A lysine on one of the target's strands stood out in the starting model, where it formed a salt bridge with a heavy-chain glutamate that also lay close to a glutamate of the target. The target was a DUF2969 domain-containing protein from Enterococcaceae, and the binder was an antibody Fv. All structures and binding effects here were computed, and would need experiments to confirm them.

Target sequence: MKKNKPVEVEIKEVNGHDELLIGKKVIGKVAKTADEKFQVETTDGILGVFKSQDDAYEEVLKHWNLNN

Starting design: VH: QVQLQQPGAELVMPGASVKLSCKASGYNIADYSTHWVKQRPGEGLEWIGEIYPISGNTNDNQKFKGKATLTVDKSSSTAYMQLSSLTSEDSAVYYCARETLFPDLGYYLEYWGQGTSVTVSS VL: DIQMTQSPSSLSASLGGKVTITCKASQDVDDYLAWYQHKPGKGPRLLIHYADNLQPGIPSRFSGSGSGRDYSFSISNLEPVDIATYYCLQALSPMTFGAGTKLELK

Folding the sequences together gives this model.
């Protein structure tokens, strides 16, 4: 595993969903659509629905890392 | 190119229901949330709500709970809004719109249909 | 809900002139603010997002500014094509629009 710099992620509630930010840049959103259903969205649209909020946040960050 | 196609007009009776359509082309409707907006004659724009296309759940303006029901049919790439128990207050133009994430800047309604004019007869 | 107070409700201006429209939010909207142009028979057109970010293809004579609760939108070098109604939208909380500003030419 490469040595890591911590990436500070801010989560902000916007219009009923969570926006994830890195350095004031919105990198995606997570919307709770039902119990154990968390929709993940990025600049590429909806990536999928995940069972936990933590998994959804991780998917946004994973997508950001692969594209940045 | 992204387009949202809406019928131009609907004439309906008081007390009835109407189901308005919004057909998406140039993108897959399952990939983006669809929003609905109302404009009464000579008045401004009013947000009704949005539908999450995978789950079918909605994020609704409380003012429109019980009035508007949002759905999506992924196989036909069409979003719907049903308006119930129609009164003259429901006579308006209704727009559908697709949200877009602007990187760094958030989500905004970028693509809009031309609107459907609903007239509730007396 | 966040109330958006847009002023003026109507404007009359000369070709080549400049107009400024304002929106005041009842609460801080953290720059989650957009400006739309709306012409009869068409859907609204997004001009500016995140308070001051001009959409691709929109002329630079359109601009937005402001922060917190107080936002402004300006059109310089007015052209006949700019005759329309303009709206602000806050997108931080359940979305709400300003009441609109109808722009006419003298």
């Amino acid at each position: 595993m490469k040595k890591n710099k911590p990436v500070e992620v801010e989560i902000k509630e916007v219009n009923g969903h969570d926006e994830l930010l890195i350095g004031k840049k919105v990198i995606g959103k997570v919307a709770k659509t039902a119990d154990e259903k968390f929709q993940v969205e990025t600049t590429d649209g909806i990536l999928g629905v995940f069972k936990s909020q933590d998994d959804a946040y991780e998917e946004v960050l994973k997508h950001w890392n692969l594209n940045n | 190119q992204v387009q949202l196609q809406q019928p131009g007009a609907e004439l309906v009776m008081p007390g009835a229901s109407v189901k308005l359509s919004c057909k998406a082309s140039g993108y897959n409707i399952a990939d983006y949330s669809t929003h609905w907006v109302k404009q009464r004659p000579g008045e401004g724009l009013e947000w009704i709500g949005e539908i999450y296309p995978i789950s079918g759940n909605t994020n609704d303006n409380q003012k429109f709970k019980g009035k508007a029901t949002l759905t999506v049919d992924k196989s036909s790439s069409t979003a719907y809004m049903q308006l119930s128990s129609l009164t003259s207050e429901d006579s308006a133009v209704y727009y559908c719109a697709r949200e877009t994430l602007f990187p760094d800047l958030g989500y905004y309604l970028e693509y809009w249909g031309q609107g459907t004019s609903v007239t509730v007869s007396s | 809900d966040i109330q958006m107070t847009q002023s003026p409700s109507s404007l009359s201006a000369s070709l080549g002139g400049k107009v400024t429209i304002t929106c005041k939010a009842s609460q801080d909207v953290d720059d989650y603010l957009a400006w739309y142009q709306h012409k009869p028979g068409k859907g609204p057109r997004l001009l500016i997002h995140y308070a001051d970010n001009l959409q691709p293809g929109i002329p630079s004579r359109f601009s937005g500014s402001g922060s917190g609760r107080d936002y402004s939108f300006s059109i310089s070098n007015l052209e006949p094509v700019d005759i329309a109604t303009y709206y602000c939208l806050q997108a931080l909380s359940p979305m709400t629009f300003g009441a609109g500003t109808k722009l006419e030419l003298k």

Residues were numbered sequentially along each chain, without an antibody numbering scheme.

The first step, heavy-chain Y107F in CDR-H3, improved predicted binding. The tyrosine had rested against that lysine, target Lys29, while phenylalanine also reached Gly28 and Glu41. Losing the hydroxyl probably let the ring settle closer to the strands. This variant became the parent sequence, the baseline for the next comparison.

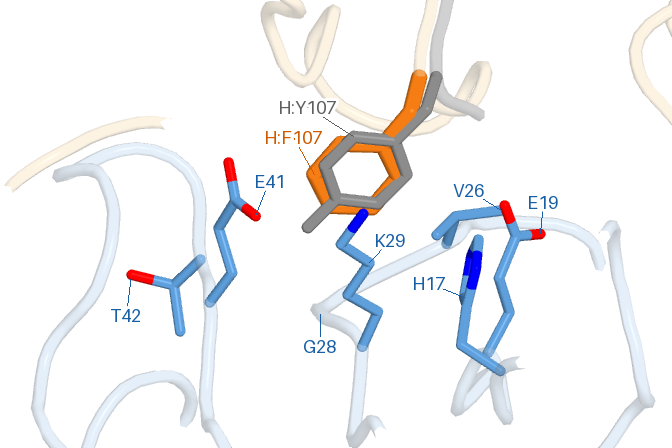
Heavy-chain Y107F, with the old side chain in gray, the new one in orange and target residues, including Gly28, Lys29 and Glu41, in blue. These views use one predicted model apiece and draw its polar contacts as dashes; the text goes by what most predictions agree on, which may be fewer bonds.

Heavy-chain P53V in CDR-H2 was predicted to bind worse and was dropped. Both residues touched target Ile46, and the variant even gained a salt bridge between heavy-chain Glu50 and target Lys29. The contacts did not explain the loss, though proline's rigidity may have helped shape the loop.

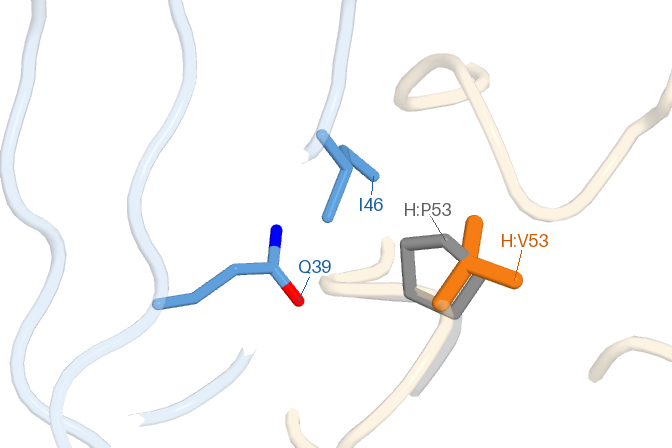
Heavy-chain P53V beside target Gln39 and Ile46.

Heavy-chain D104G in CDR-H3 gave higher predicted affinity and joined the parent sequence. Glycine gave up the aspartate's contact with target Lys25 but kept the backbone hydrogen bond to target Val26. Its conformational freedom may have made that pairing easier to adopt.

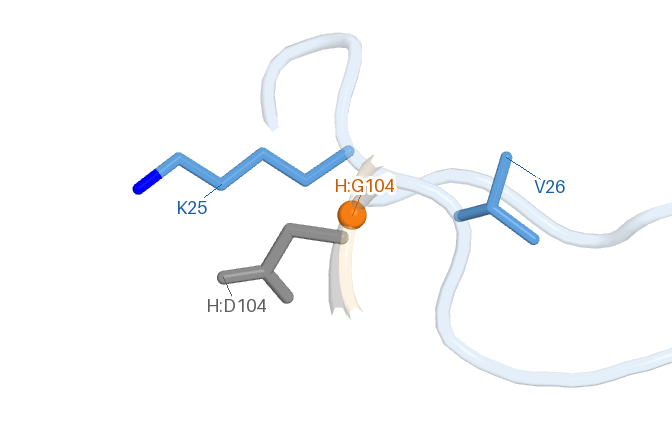
Heavy-chain D104G beside target Lys25 and Val26.

Heavy-chain D31S in CDR-H1 left predicted binding essentially unchanged and was not kept. Either residue bonded to target Ile46 backbone to backbone, an interaction that asks little of the side chain.

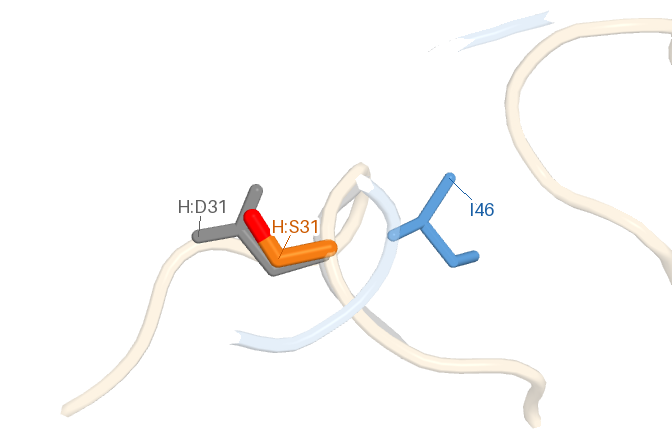
Heavy-chain D31S with target Ile46.

With heavy-chain L101F in CDR-H3, predicted binding improved greatly. Leucine had touched the target loop at Thr42 and Thr43; phenylalanine held on to both and extended across target Val26, Ile27 and Gly28. The broad, flat ring apparently bridged loop and strand, using the room that a glycine leaves. The mutation was carried forward alongside Y107F and D104G.

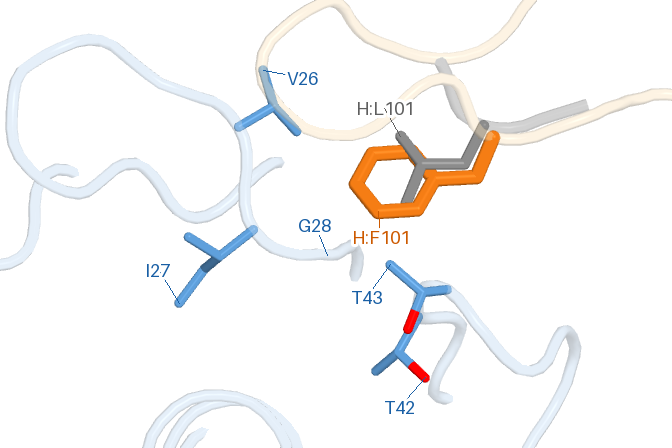
Heavy-chain L101F among target Val26, Ile27, Gly28, Thr42 and Thr43.

Heavy-chain Y52S in CDR-H2 was far inferior by the score. In the parent sequence, the tyrosine hydrogen-bonded to target His17 and lay against His17, Ala31, Thr33 and Gln39. Serine offered only a hydrogen bond to Gln39, and nearby heavy-chain Ile54 lost touch with target Val49. So small a residue seemed unable to cover this patch, and tyrosine stayed.

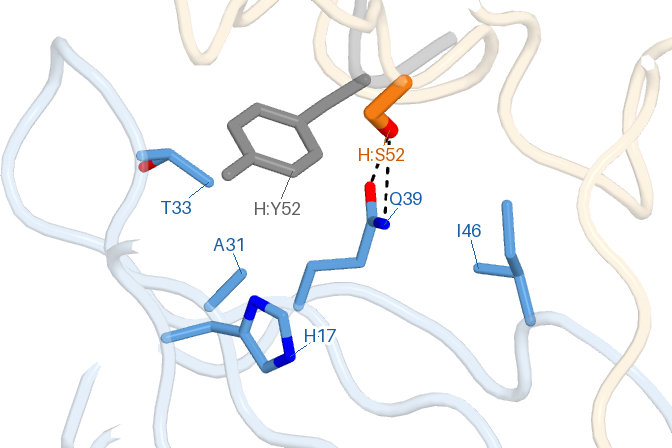
Heavy-chain Y52S with target His17, Ala31, Thr33 and Gln39.

The next step, heavy-chain F107K, sharply reduced predicted binding and was discarded. The ring had covered target Gly28, Lys29 and Glu41, whereas the variant could not be placed reliably. Lost aromatic packing and a positive charge beside target Lys29 were plausible causes.

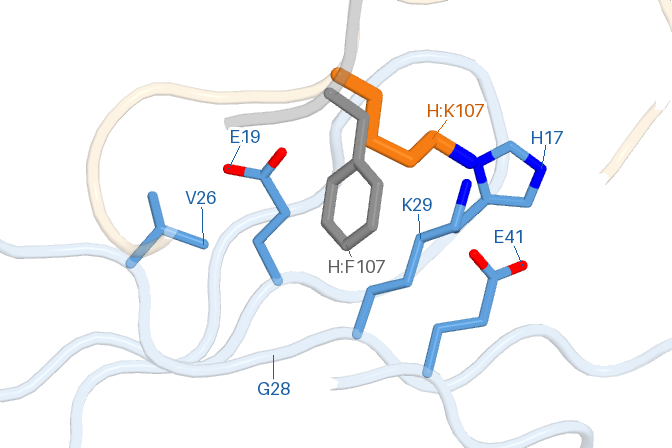
Heavy-chain F107K laid onto the parent's pose, near target Gly28, Lys29 and Glu41.

Heavy-chain Y52I lowered predicted affinity and was set aside. Of the tyrosine's target partners, isoleucine retained only Gln39. New hydrogen bonds from heavy-chain Asn57 to the target backbone at Lys32 and Ala34 did not make up the difference, suggesting that a short, branched hydrophobe lacked the necessary reach.

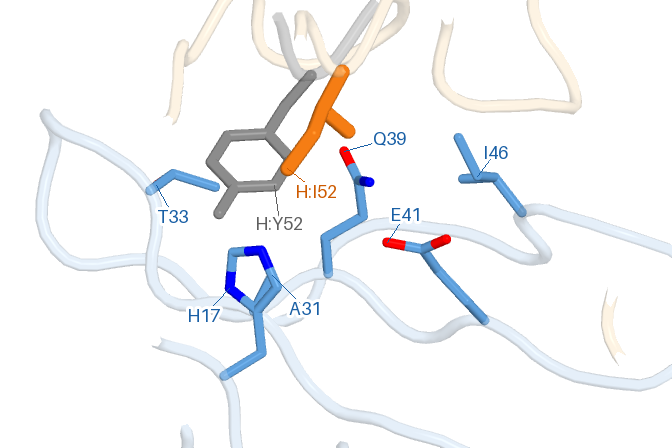
Heavy-chain Y52I with target His17, Ala31, Thr33 and Gln39.

Heavy-chain F101Q was predicted to be severely damaging and was rejected. With the ring gone from between target Val26 and Thr43, no dependable binding arrangement emerged. A flexible polar amide was presumably a poor substitute on this partly nonpolar surface.

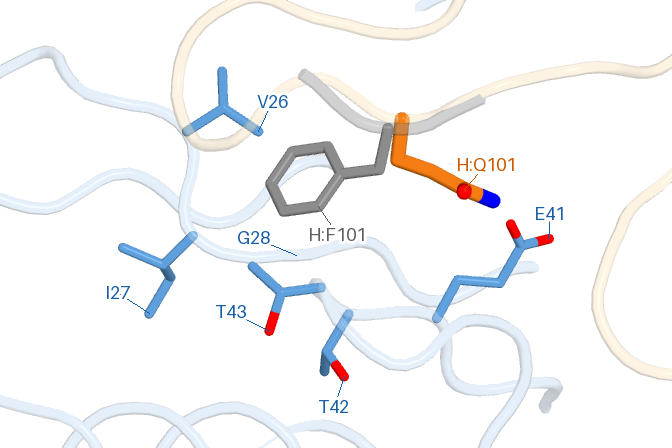
Heavy-chain F101Q superimposed on the parent's pose, near target Val26, Ile27, Gly28, Thr42 and Thr43.

After heavy-chain I54R in CDR-H2, predicted affinity was much lower, so isoleucine remained. It had nestled against target Ile46 and Val49, a hydrophobic pair likely to be inhospitable to a long, charged side chain. The variant's model was too uncertain to show where arginine went.

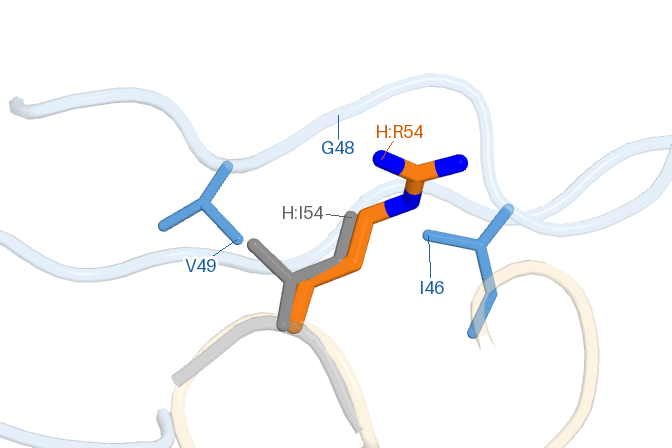
Heavy-chain I54R laid onto the parent's pose, beside target Ile46, Gly48 and Val49.

Heavy-chain F101S was predicted to bind far worse and went no further. Its placement was unreliable, but serine could hardly span the target strand and loop as phenylalanine had. Together with leucine and glutamine, it pointed to a need for both size and hydrophobicity here.

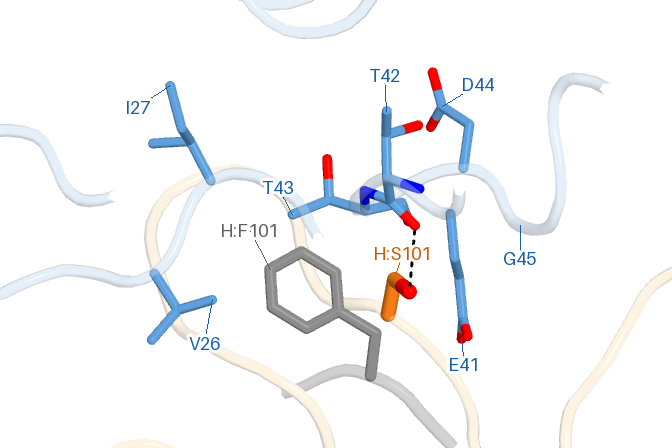
Heavy-chain F101S near target Val26, Ile27, Thr42 and Thr43.

Heavy-chain N57E in CDR-H2 was predicted to be tolerated, with no clear gain, and was not adopted. Asparagine had touched target Thr33, and glutamate added Ala34. That extra contact seemed to be worth little.

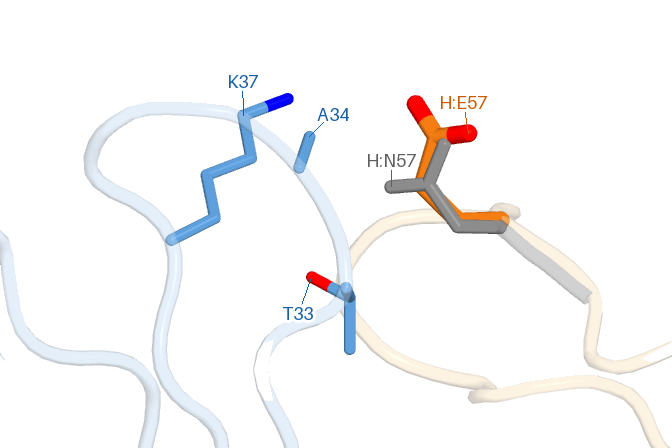
Heavy-chain N57E beside target Thr33, Ala34 and Lys37.

At the same position, heavy-chain N57R strongly reduced predicted binding and was dropped. Arginine still touched target Thr33 and added a hydrogen bond to its backbone, so the contacts did not account for the decline. Repulsion from nearby target Lys37 was one possibility, consistent with the tolerance of glutamate.

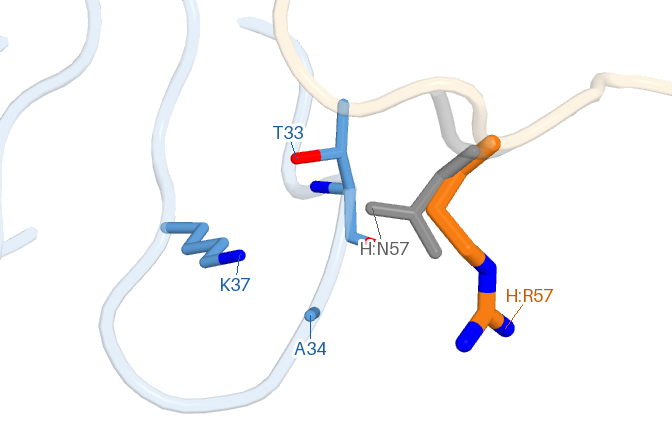
Heavy-chain N57R beside target Thr33, Ala34 and Lys37.

Heavy-chain F107Y, a return to the starting residue, was inferior by the score. Tyrosine made hydrogen bonds to the target backbone at Lys29 and Glu41, but both it and heavy-chain Phe101 lost contact with target Gly28. Close packing over the glycine appeared to matter more than the added bonds, and phenylalanine was retained.

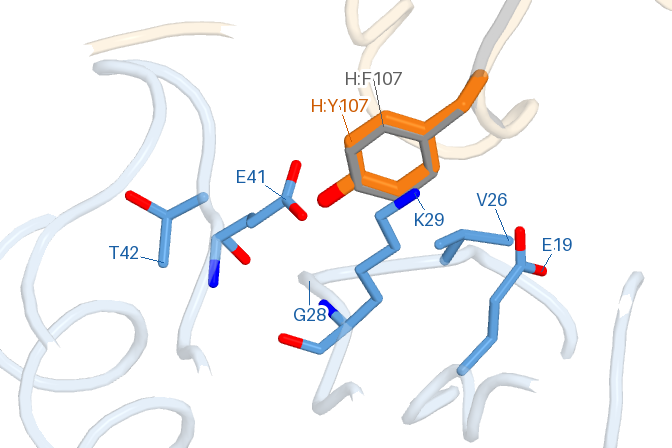
Heavy-chain F107Y with target Gly28, Lys29 and Glu41.

Light-chain Y32F in CDR-L1 gave far lower predicted affinity and was discarded. The tyrosine had lain against target Lys12, Val14 and Glu19 and hydrogen-bonded to Glu19. Phenylalanine lacks the hydroxyl for such a bond, but without a trustworthy model of the complex the cause remained open.

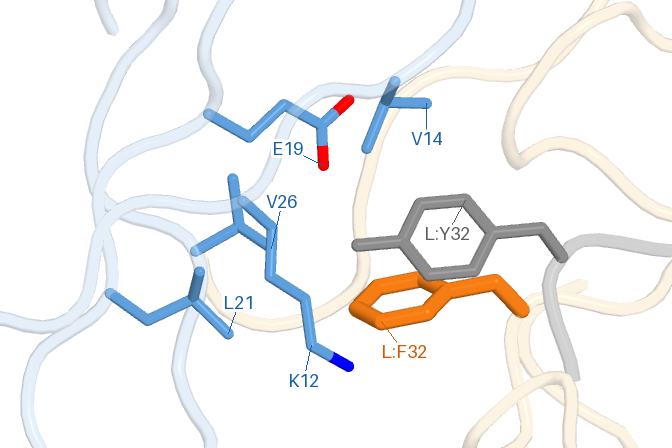
Light-chain Y32F near target Lys12, Val14 and Glu19.

Heavy-chain D31G made no appreciable difference to predicted binding, and the parent sequence stood. The main-chain hydrogen bond to target Ile46 survived removal of the whole side chain, which supported the reading that this position worked through its backbone.

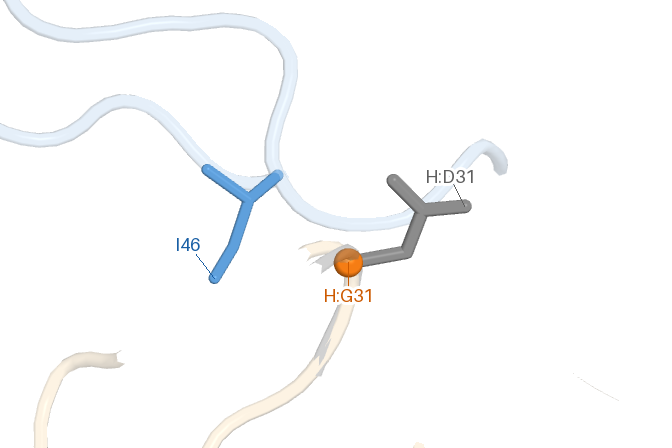
Heavy-chain D31G with target Ile46.

Light-chain Y32I left predicted affinity about level and was not taken forward. Isoleucine touched only target Val14, giving up Lys12 and Glu19. The hydrogen bond to Glu19 therefore looked dispensable, and its loss alone could not explain the phenylalanine result.

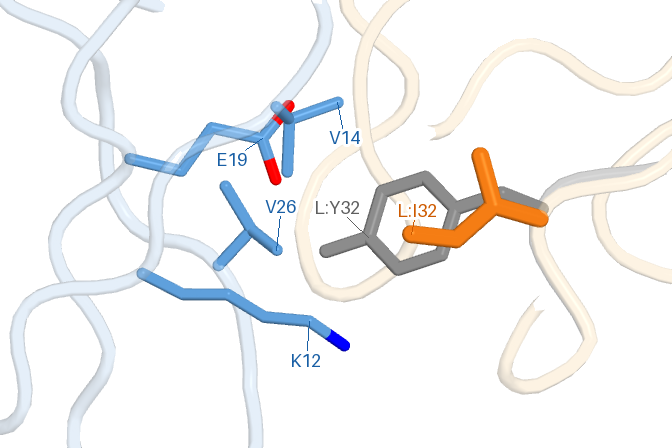
Light-chain Y32I near target Lys12, Val14 and Glu19.

Heavy-chain Y52M was predicted to bind worse and was not kept. Methionine reached target His17 and Gln39 but lost Ala31, Thr33 and the hydrogen bond to His17, while heavy-chain Ile54 parted from target Ile46. Like serine and isoleucine, it apparently could not match a broad ring with a polar tip.

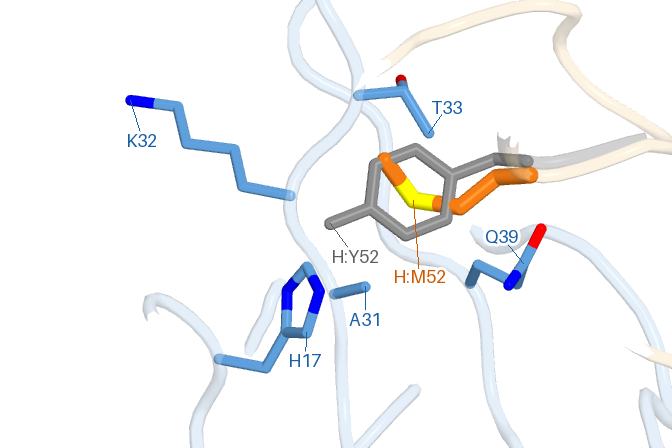
Heavy-chain Y52M with target His17, Ala31, Thr33 and Gln39.

The best design overall carried heavy-chain L101F+D104G+Y107F, all in CDR-H3. It was predicted to bind far better than the starting design, and its interface was modelled with confidence.

Final design: VH: QVQLQQPGAELVMPGASVKLSCKASGYNIADYSTHWVKQRPGEGLEWIGEIYPISGNTNDNQKFKGKATLTVDKSSSTAYMQLSSLTSEDSAVYYCARETFFPGLGFYLEYWGQGTSVTVSS VL: DIQMTQSPSSLSASLGGKVTITCKASQDVDDYLAWYQHKPGKGPRLLIHYADNLQPGIPSRFSGSGSGRDYSFSISNLEPVDIATYYCLQALSPMTFGAGTKLELK

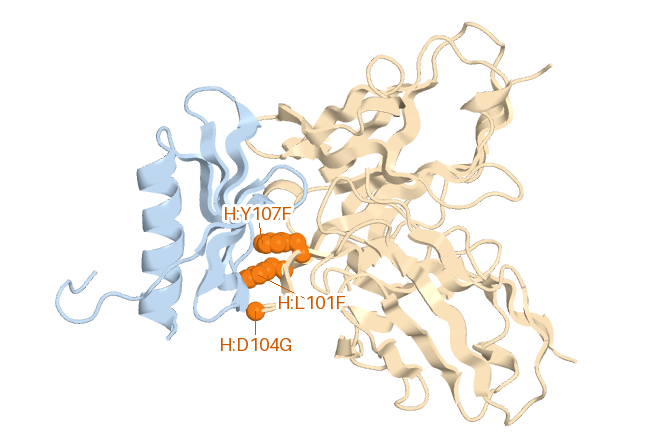
The whole final complex, with the target in pale blue, the binder in pale orange and side chains that differ from the start as orange spheres.

Taken together, the predictions favored phenylalanines at heavy-chain 101 and 107, converging on target Gly28, and glycine at heavy-chain 104, pairing with the backbone of target Val26. In CDR-H2 they favored heavy-chain Tyr52 across target His17, Ala31, Thr33 and Gln39, with heavy-chain Pro53 and Ile54 on the hydrophobic patch around target Ile46. Salt bridges from heavy-chain Glu99 to target Lys29 and from light-chain Asp30 to target Lys12 persisted, though neither was tested. Heavy-chain 31 accepted aspartate, serine or glycine, heavy-chain 57 asparagine or glutamate, and light-chain 32 tyrosine or isoleucine.

The predictions argued against polar residues at heavy-chain 101, a ring hydroxyl at heavy-chain 107, valine at heavy-chain 53, the nonaromatic replacements tried at heavy-chain 52, and phenylalanine at light-chain 32. Positively charged residues at heavy-chain 54, 57 and 107 all fared badly. On this surface, modelled binding tended to reward closely fitted rings more than extra hydrogen bonds.